Client: The target is a HEAT repeat domain-containing protein from Pseudomonas, possibly just one domain of it: MESKSDAHVVAALISIGLNEKDSQWAEKACLLLLESERKSIVTAALEALVQLARDHGKLDRNRVMPVLNSVKRRFPSLTSTVAATLDEMAMAA

The starting design is a 93-residue minibinder: SRKIRRQIREAVRELKKYHRLANENMRIAEKLMADVQAAKAAPDAGSPEGKAKIEMLEDQLAAAVALQLGYRRKMRRLVRRLRRLFRELRRAQ

Modelled complex:
Amino acid sequence: MESKSDAHVVAALISIGLNEKDSQWAEKACLLLLESERKSIVTAALEALVQLARDHGKLDRNRVMPVLNSVKRRFPSLTSTVAATLDEMAMAA
Amino acid sequence: SRKIRRQIREAVRELKKYHRLANENMRIAEKLMADVQAAKAAPDAGSPEGKAKIEMLEDQLAAAVALQLGYRRKMRRLVRRLRRLFRELRRAQ
């Protein structure tokens, strides 16, 4: 490996690894926000979850699915938004 | 080739900046998640004051999630740029 150029590439690859850790906490934060009593916060969390799925494609479906089902029960008007979120998660996988 | 090397150094500097900002924001968001959970578990969670506190914390957490997604997008763009610049440098040699 050539010294300085290779060092920059290695540093960039390390940053990609840290982005995977960022994905795990961001998923947890979205799931917590999906439990909000406020529809506006839940809507924003669904949008964030879609962006996470598009960026990484790896969401923990076992954690996410029960929370999304709860959102549908608590906010029937968001049923189509939840369905769109599930579609994005499936396409990213 | 000197211009390509300068662009690489600039991109690495920016990548390190967003990496630091993302790590700092992740620590803030982890505390906010704990604060939301604690506020929901508090004896006064149902009072007007408790609900206002939960709403404030949820707004801050939602903002932290949005900020993190932005940092991740910027870092991914910089990694892609670095990969292009590295290829260009190798061909210029």
């Amino acid at each position: 490996m050539e010294s300085k150029s290779d060092a920059h590439v290695v540093a960039a690859l390390i940053s990609i690894g840290l982005n995977e850790k960022d994905s795990q906490w961001a998923e947890k934060a979205c799931l917590l926000l999906l439990e909000s009593e406020r529809k506006s916060i839940v809507t924003a969390a669904l949008e964030a979850l879609v962006q996470l799925a598009r960026d990484h494609g790896k969401l923990d479906r076992n954690r996410v699915m029960p929370v999304l089902n709860s959102v549908k029960r608590r906010f029937p008007s968001l049923t189509s938004t939840v369905a769109a979120t599930l579609d994005e998660m499936a396409m990213a996988a | 080739s000197r211009k390509i090397r300068r662009q690489i150094r600039e991109a690495v500097r920016e990548l390190k900046k967003y990496h630091r900002l993302a790590n700092e924001n992740m620590r803030i968001a982890e505390k906010l998640m704990a604060d939301v959970q604690a506020a929901k578990a508090a004896p006064d969670a149902g009072s007007p004051e408790g609900k206002a506190k939960i709403e404030m914390l949820e707004d801050q957490l939602a903002a932290a999630v949005a900020l993190q997604l932005g940092y991740r997008r910027k870092m991914r763009r910089l990694v892609r740029r670095l990969r292009r610049l590295f290829r260009e440098l190798r061909r210029a040699q």

What does the site look like?

Consultant: Two binder helices lie across a mostly helical surface. The target offers a hydrophobic patch of Trp25, Ala29, Leu32 and Leu33, a loop bearing Ser36 and Arg38, and two acids, Asp22 and Asp55. All structures and outcomes here are computed, not measured in an assay. Each variant is made from the best design so far, the template, and compared with it. Swaps always refer to the binder.

Client: Where does Asp59Glu stand relative to the template?

Consultant: Level with it, by prediction. Asp59, on the second helix, forms a salt bridge with target Arg38, whereas the longer glutamate rests against target Ile41. Binder Glu55 trades its backbone hydrogen bond to Arg38 for a salt bridge, which may compensate.

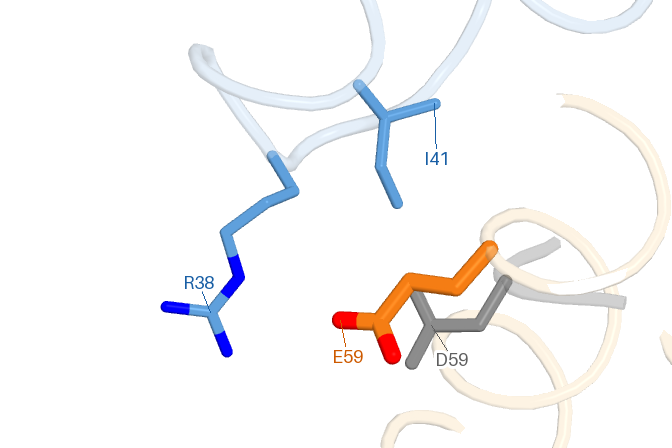
Asp59Glu with target Arg38 and Ile41, showing the old side chain in gray, the new in orange and target residues in blue. Each close-up shows one of several predicted models, with close polar atoms joined by dashes; some don't hold up in repeat predictions, and the text doesn't count them.

Client: Which binds more tightly, Leu61His or the template?

Consultant: The template, by a large predicted margin. Leu61, on the second helix, sits against target Ala29 and Leu33. With histidine, the binder cannot be placed reliably, so its new contacts are unknown. A polar ring probably suits this greasy patch poorly.

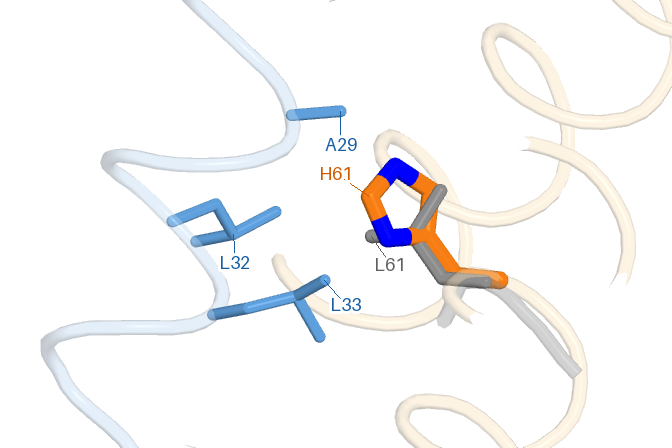
Leu61His laid onto the template's pose, with target Ala29, Leu32 and Leu33.

Client: Is Met33Leu likely to gain or lose affinity?

Consultant: Likely neither; predicted affinity holds. From the first helix, Met33 spans target Trp25, Lys28, Ala29 and Leu32. The shorter leucine keeps only Lys28 and Leu32, so partial hydrophobic cover seems sufficient.

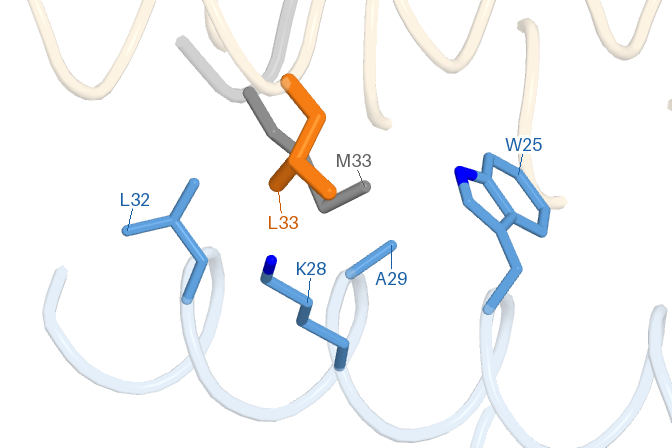
Met33Leu with target Trp25, Lys28, Ala29 and Leu32.

Client: Does Val12Tyr do anything to binding at all?

Consultant: Not really, it is modelled as neutral. Val12, early in the first helix, has no consistent partner in this template. Tyrosine reaches target Ala7 and Val10, but the added contact brings no evident benefit.

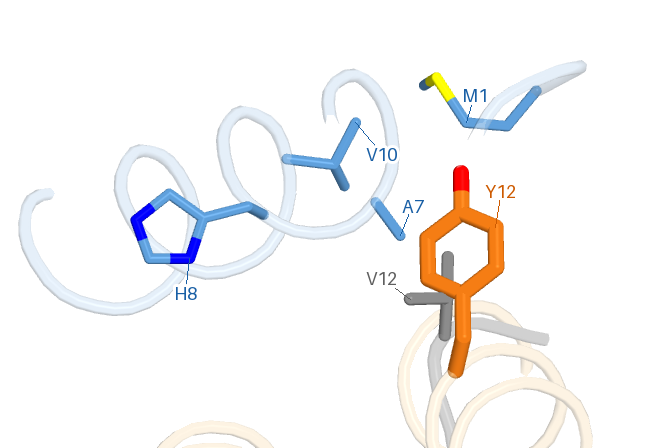
Val12Tyr with target Met1, Ala7, His8 and Val10.

Client: Where does Gln68Met stand against the template?

Consultant: Behind it in predicted binding. Gln68, on the second helix, lies against target Trp25 and hydrogen-bonds to target Asp22. Methionine keeps the ring contact but loses the bond, the binder shifts, and its Leu69 leaves target Gln51. This spot may prefer a polar side chain.

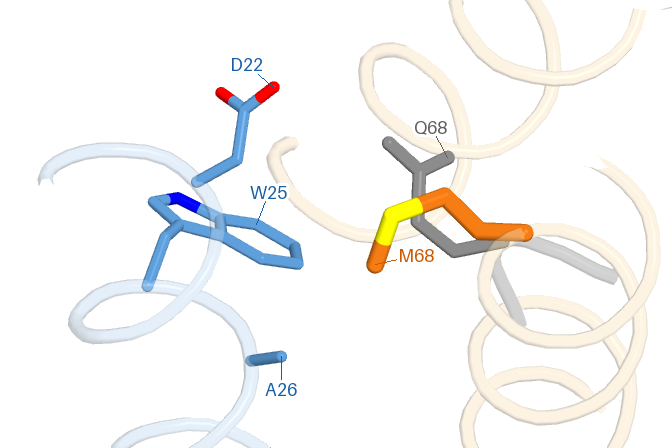
Gln68Met with target Asp22, Trp25 and Ala26.

Client: Compare Glu55Asp with the template: which binds more tightly?

Consultant: The variant is predicted to, and it becomes the template. Binder Glu55, on the second helix, touches target Arg38 and makes a backbone hydrogen bond with it. Aspartate keeps both and adds a salt bridge. Being one carbon shorter, it plausibly holds its charge at a better distance from the arginine.

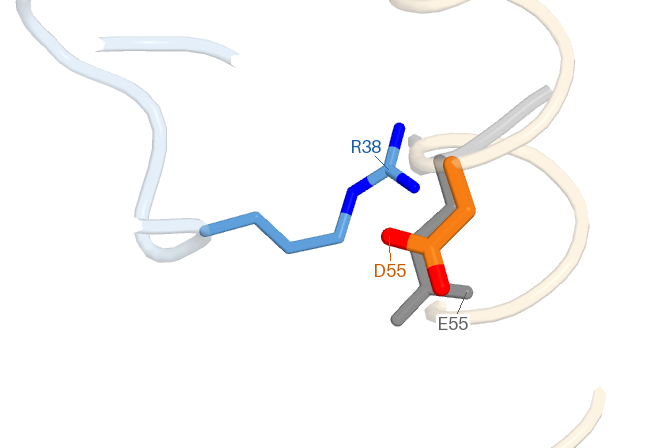
Glu55Asp with target Arg38.

Client: Would Gln68Glu gain or lose affinity?

Consultant: Affinity is expected to hold. Glutamate stays against target Trp25 but loses the hydrogen bond to target Asp22, and binder Arg72 also parts from that acid. Losing the bond therefore cannot by itself explain the methionine result. Polarity, which glutamine and glutamate share, may matter more.

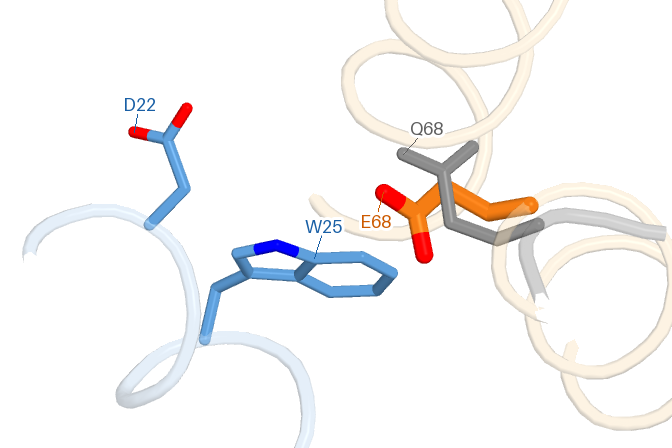
Gln68Glu with target Asp22 and Trp25.

Client: Does Ala29Gly do anything to binding?

Consultant: Yes, it strengthens predicted binding and joins the template. Binder Ala29, on the first helix, presses against target Trp25, while glycine only grazes it. The contacts don't explain the gain. Removing the methyl may give the bulky ring room, although glycine usually costs some helix stability.

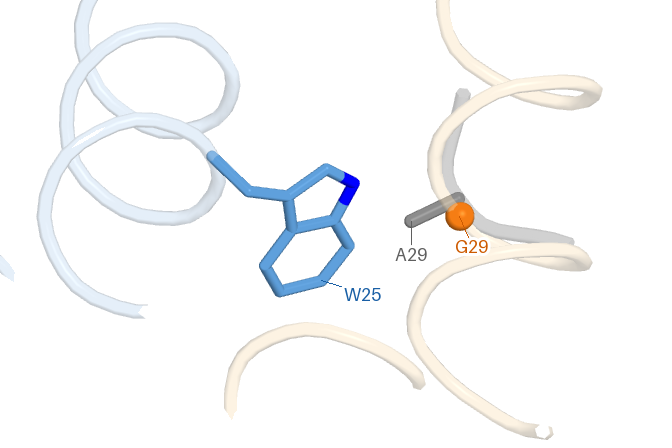
Ala29Gly with target Trp25.

Client: How does Phe86Leu rank against the template?

Consultant: They are computed to be level. Near the end of the second helix, Phe86 meets target Ala7 in this template, and leucine meets target His8 instead. The aromatic ring appears dispensable.

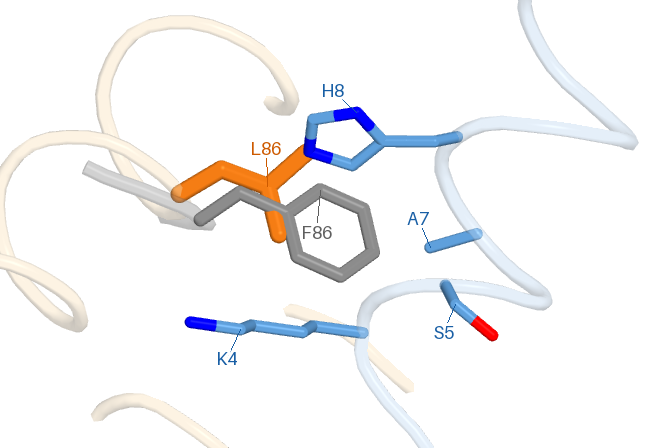
Phe86Leu with target Lys4, Ser5, Ala7 and His8.

Client: Which is the tighter binder, Gln37Phe or the template?

Consultant: Neither; the predictions look equivalent. Both side chains lean on target Leu32 from the first helix. Phenylalanine is more hydrophobic, but it finds no additional partner.

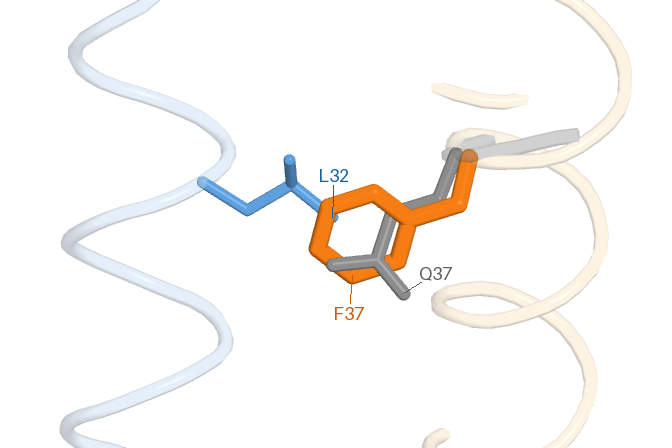
Gln37Phe with target Leu32.

Client: Should I expect Met26Val to gain or lose affinity?

Consultant: Neither, as modelled. Met26, on the first helix, touches target Asp22 and Trp25. The smaller valine retains only Trp25, suggesting that methionine's reach to the acid adds little.

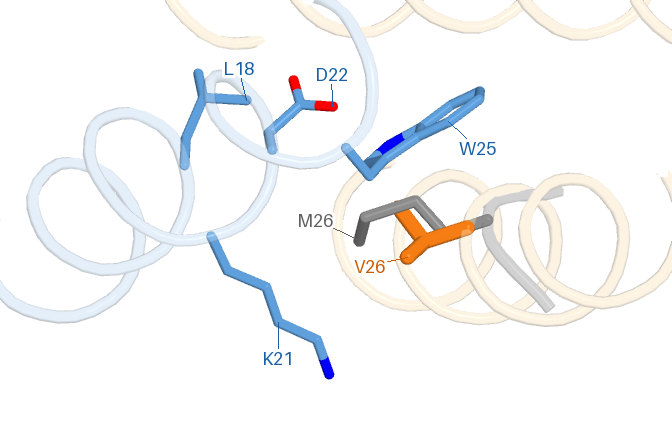
Met26Val with target Leu18, Lys21, Asp22 and Trp25.

Client: Does Met26Asn affect binding at all?

Consultant: Not really, the prediction is neutral. Asparagine also gives up target Asp22, but it stays against target Trp25 and adds a hydrogen bond to it. Meanwhile binder Arg72 loses a salt bridge to Asp22. These changes may cancel, or the position may simply be tolerant.

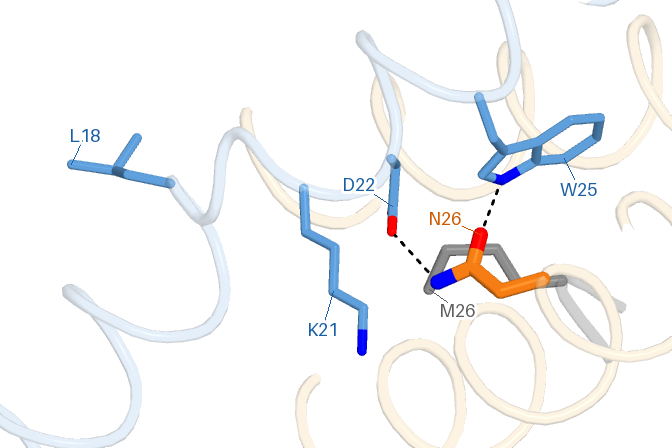
Met26Asn with target Leu18, Lys21, Asp22 and Trp25.

Client: Where does Ala64Val stand relative to the template?

Consultant: About even in predicted binding. Ala64, on the second helix, hardly reaches target Trp25, and valine closes the gap. More bulk against that ring is apparently no advantage in itself.

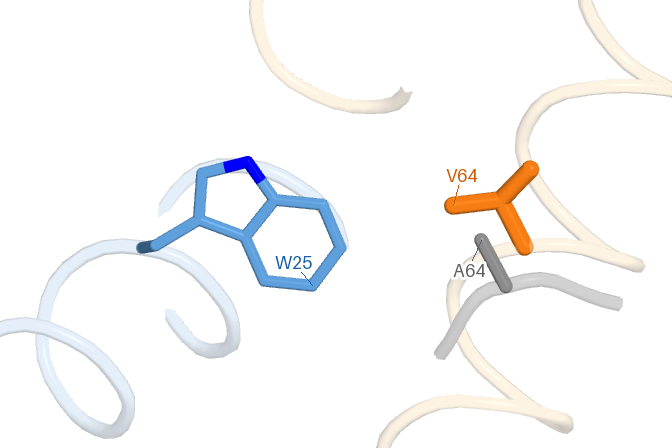
Ala64Val with target Trp25.

Client: Between Glu58Leu and the template, which binds more tightly?

Consultant: The template does, by prediction. Glu58, on the second helix, contacts target Leu33 and Ser36 and hydrogen-bonds to the serine. Leucine keeps the contacts but cannot form that bond, and binder Asp55 loses both its backbone hydrogen bond and its salt bridge to target Arg38. Gains elsewhere, including a salt bridge from binder Lys40 to target Glu35, do not make up the difference. Glu58 probably helps hold the binder in register with the target's loop.

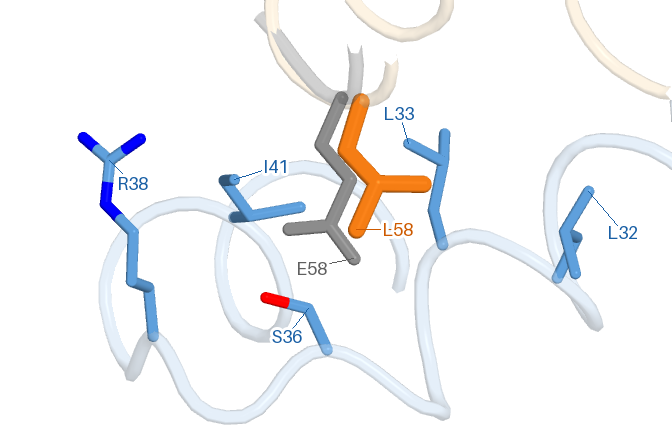
Glu58Leu with target Leu32, Leu33, Ser36, Arg38 and Ile41.

Client: Is Val36Ile + Met75Lys likely to gain or lose affinity?

Consultant: It is predicted to gain, so both swaps enter the template. On the first helix, isoleucine covers target Leu32 as valine does. On the second, Met75 has no stable contact, while lysine forms a salt bridge with target Asp22. Binder Glu30 also pairs with target Lys28, and binder Arg72 reaches target Leu52 and hydrogen-bonds to the backbone of target Asp55. Better charge pairing is a plausible reason, but neither swap appears alone, so neither can take the credit.

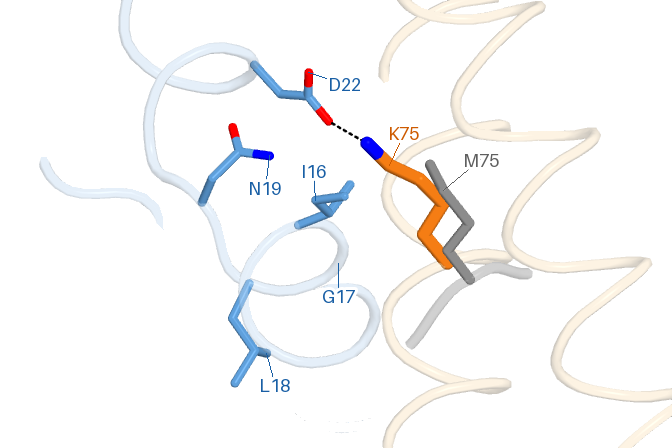
Met75Lys with target Ile16, Gly17, Leu18, Asn19 and Asp22.

Client: Does Val12Leu change binding at all?

Consultant: Not really, it is computed as neutral, and the template stays. Binder Val12 now touches target Leu13. Leucine adds target Val10, but binder Lys16 loses its own contact with Leu13. As with tyrosine, a larger side chain here reaches further without helping.

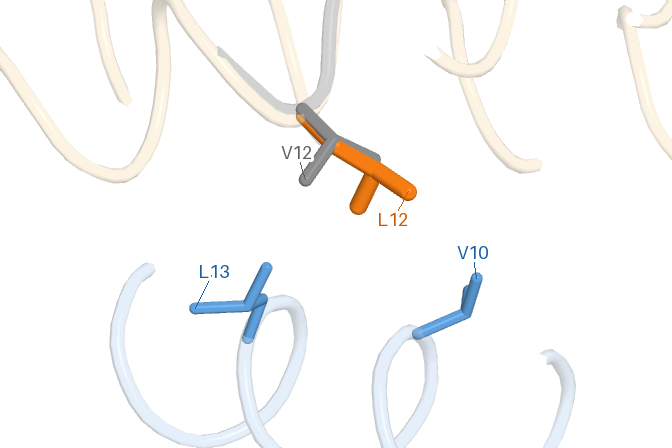
Val12Leu with target Val10 and Leu13.

Client: Which design is best overall?

Consultant: The one carrying Ala29Gly + Val36Ile + Glu55Asp + Met75Lys. Its predicted binding ranks far above the start's, and its interface is modelled with confidence. The sequence is: SRKIRRQIREAVRELKKYHRLANENMRIGEKLMADIQAAKAAPDAGSPEGKAKIDMLEDQLAAAVALQLGYRRKKRRLVRRLRRLFRELRRAQ

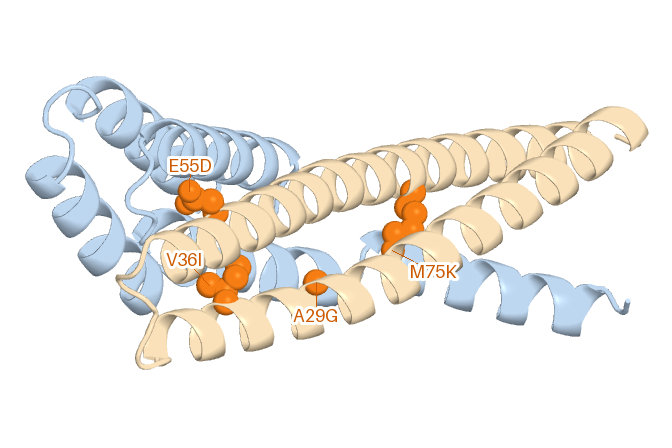
The whole final complex, with the target in pale blue, the binder in pale orange and side chains that differ from the start as orange spheres.

Client: So what does this target want from a binder?

Consultant: The predictions favor a hydrophobic center flanked by matching charges. In the center, binder Leu61 meets target Ala29 and Leu33, while methionine or leucine at binder position 33 covers target Leu32 alongside binder Ile36. Next to target Trp25, they favor glycine over alanine at binder position 29, and polar glutamine or glutamate at 68.

At the target's Ser36 and Arg38 loop, they favor binder acids: a short aspartate at 55, a hydrogen-bonding glutamate at 58, and either acid at 59. Facing target Asp22 and Asp55, the best design places the basic Arg72, Lys75 and Arg76, though the arginines are never varied and Lys75 is supported only together with Ile36.

The predictions argue against histidine at binder position 61 and against hydrophobic replacements such as leucine at 58 or methionine at 68. Binder positions 12, 26, 37, 64 and 86 accept the swaps tried without improving, so an extra contact alone is a weak reason to choose a side chain.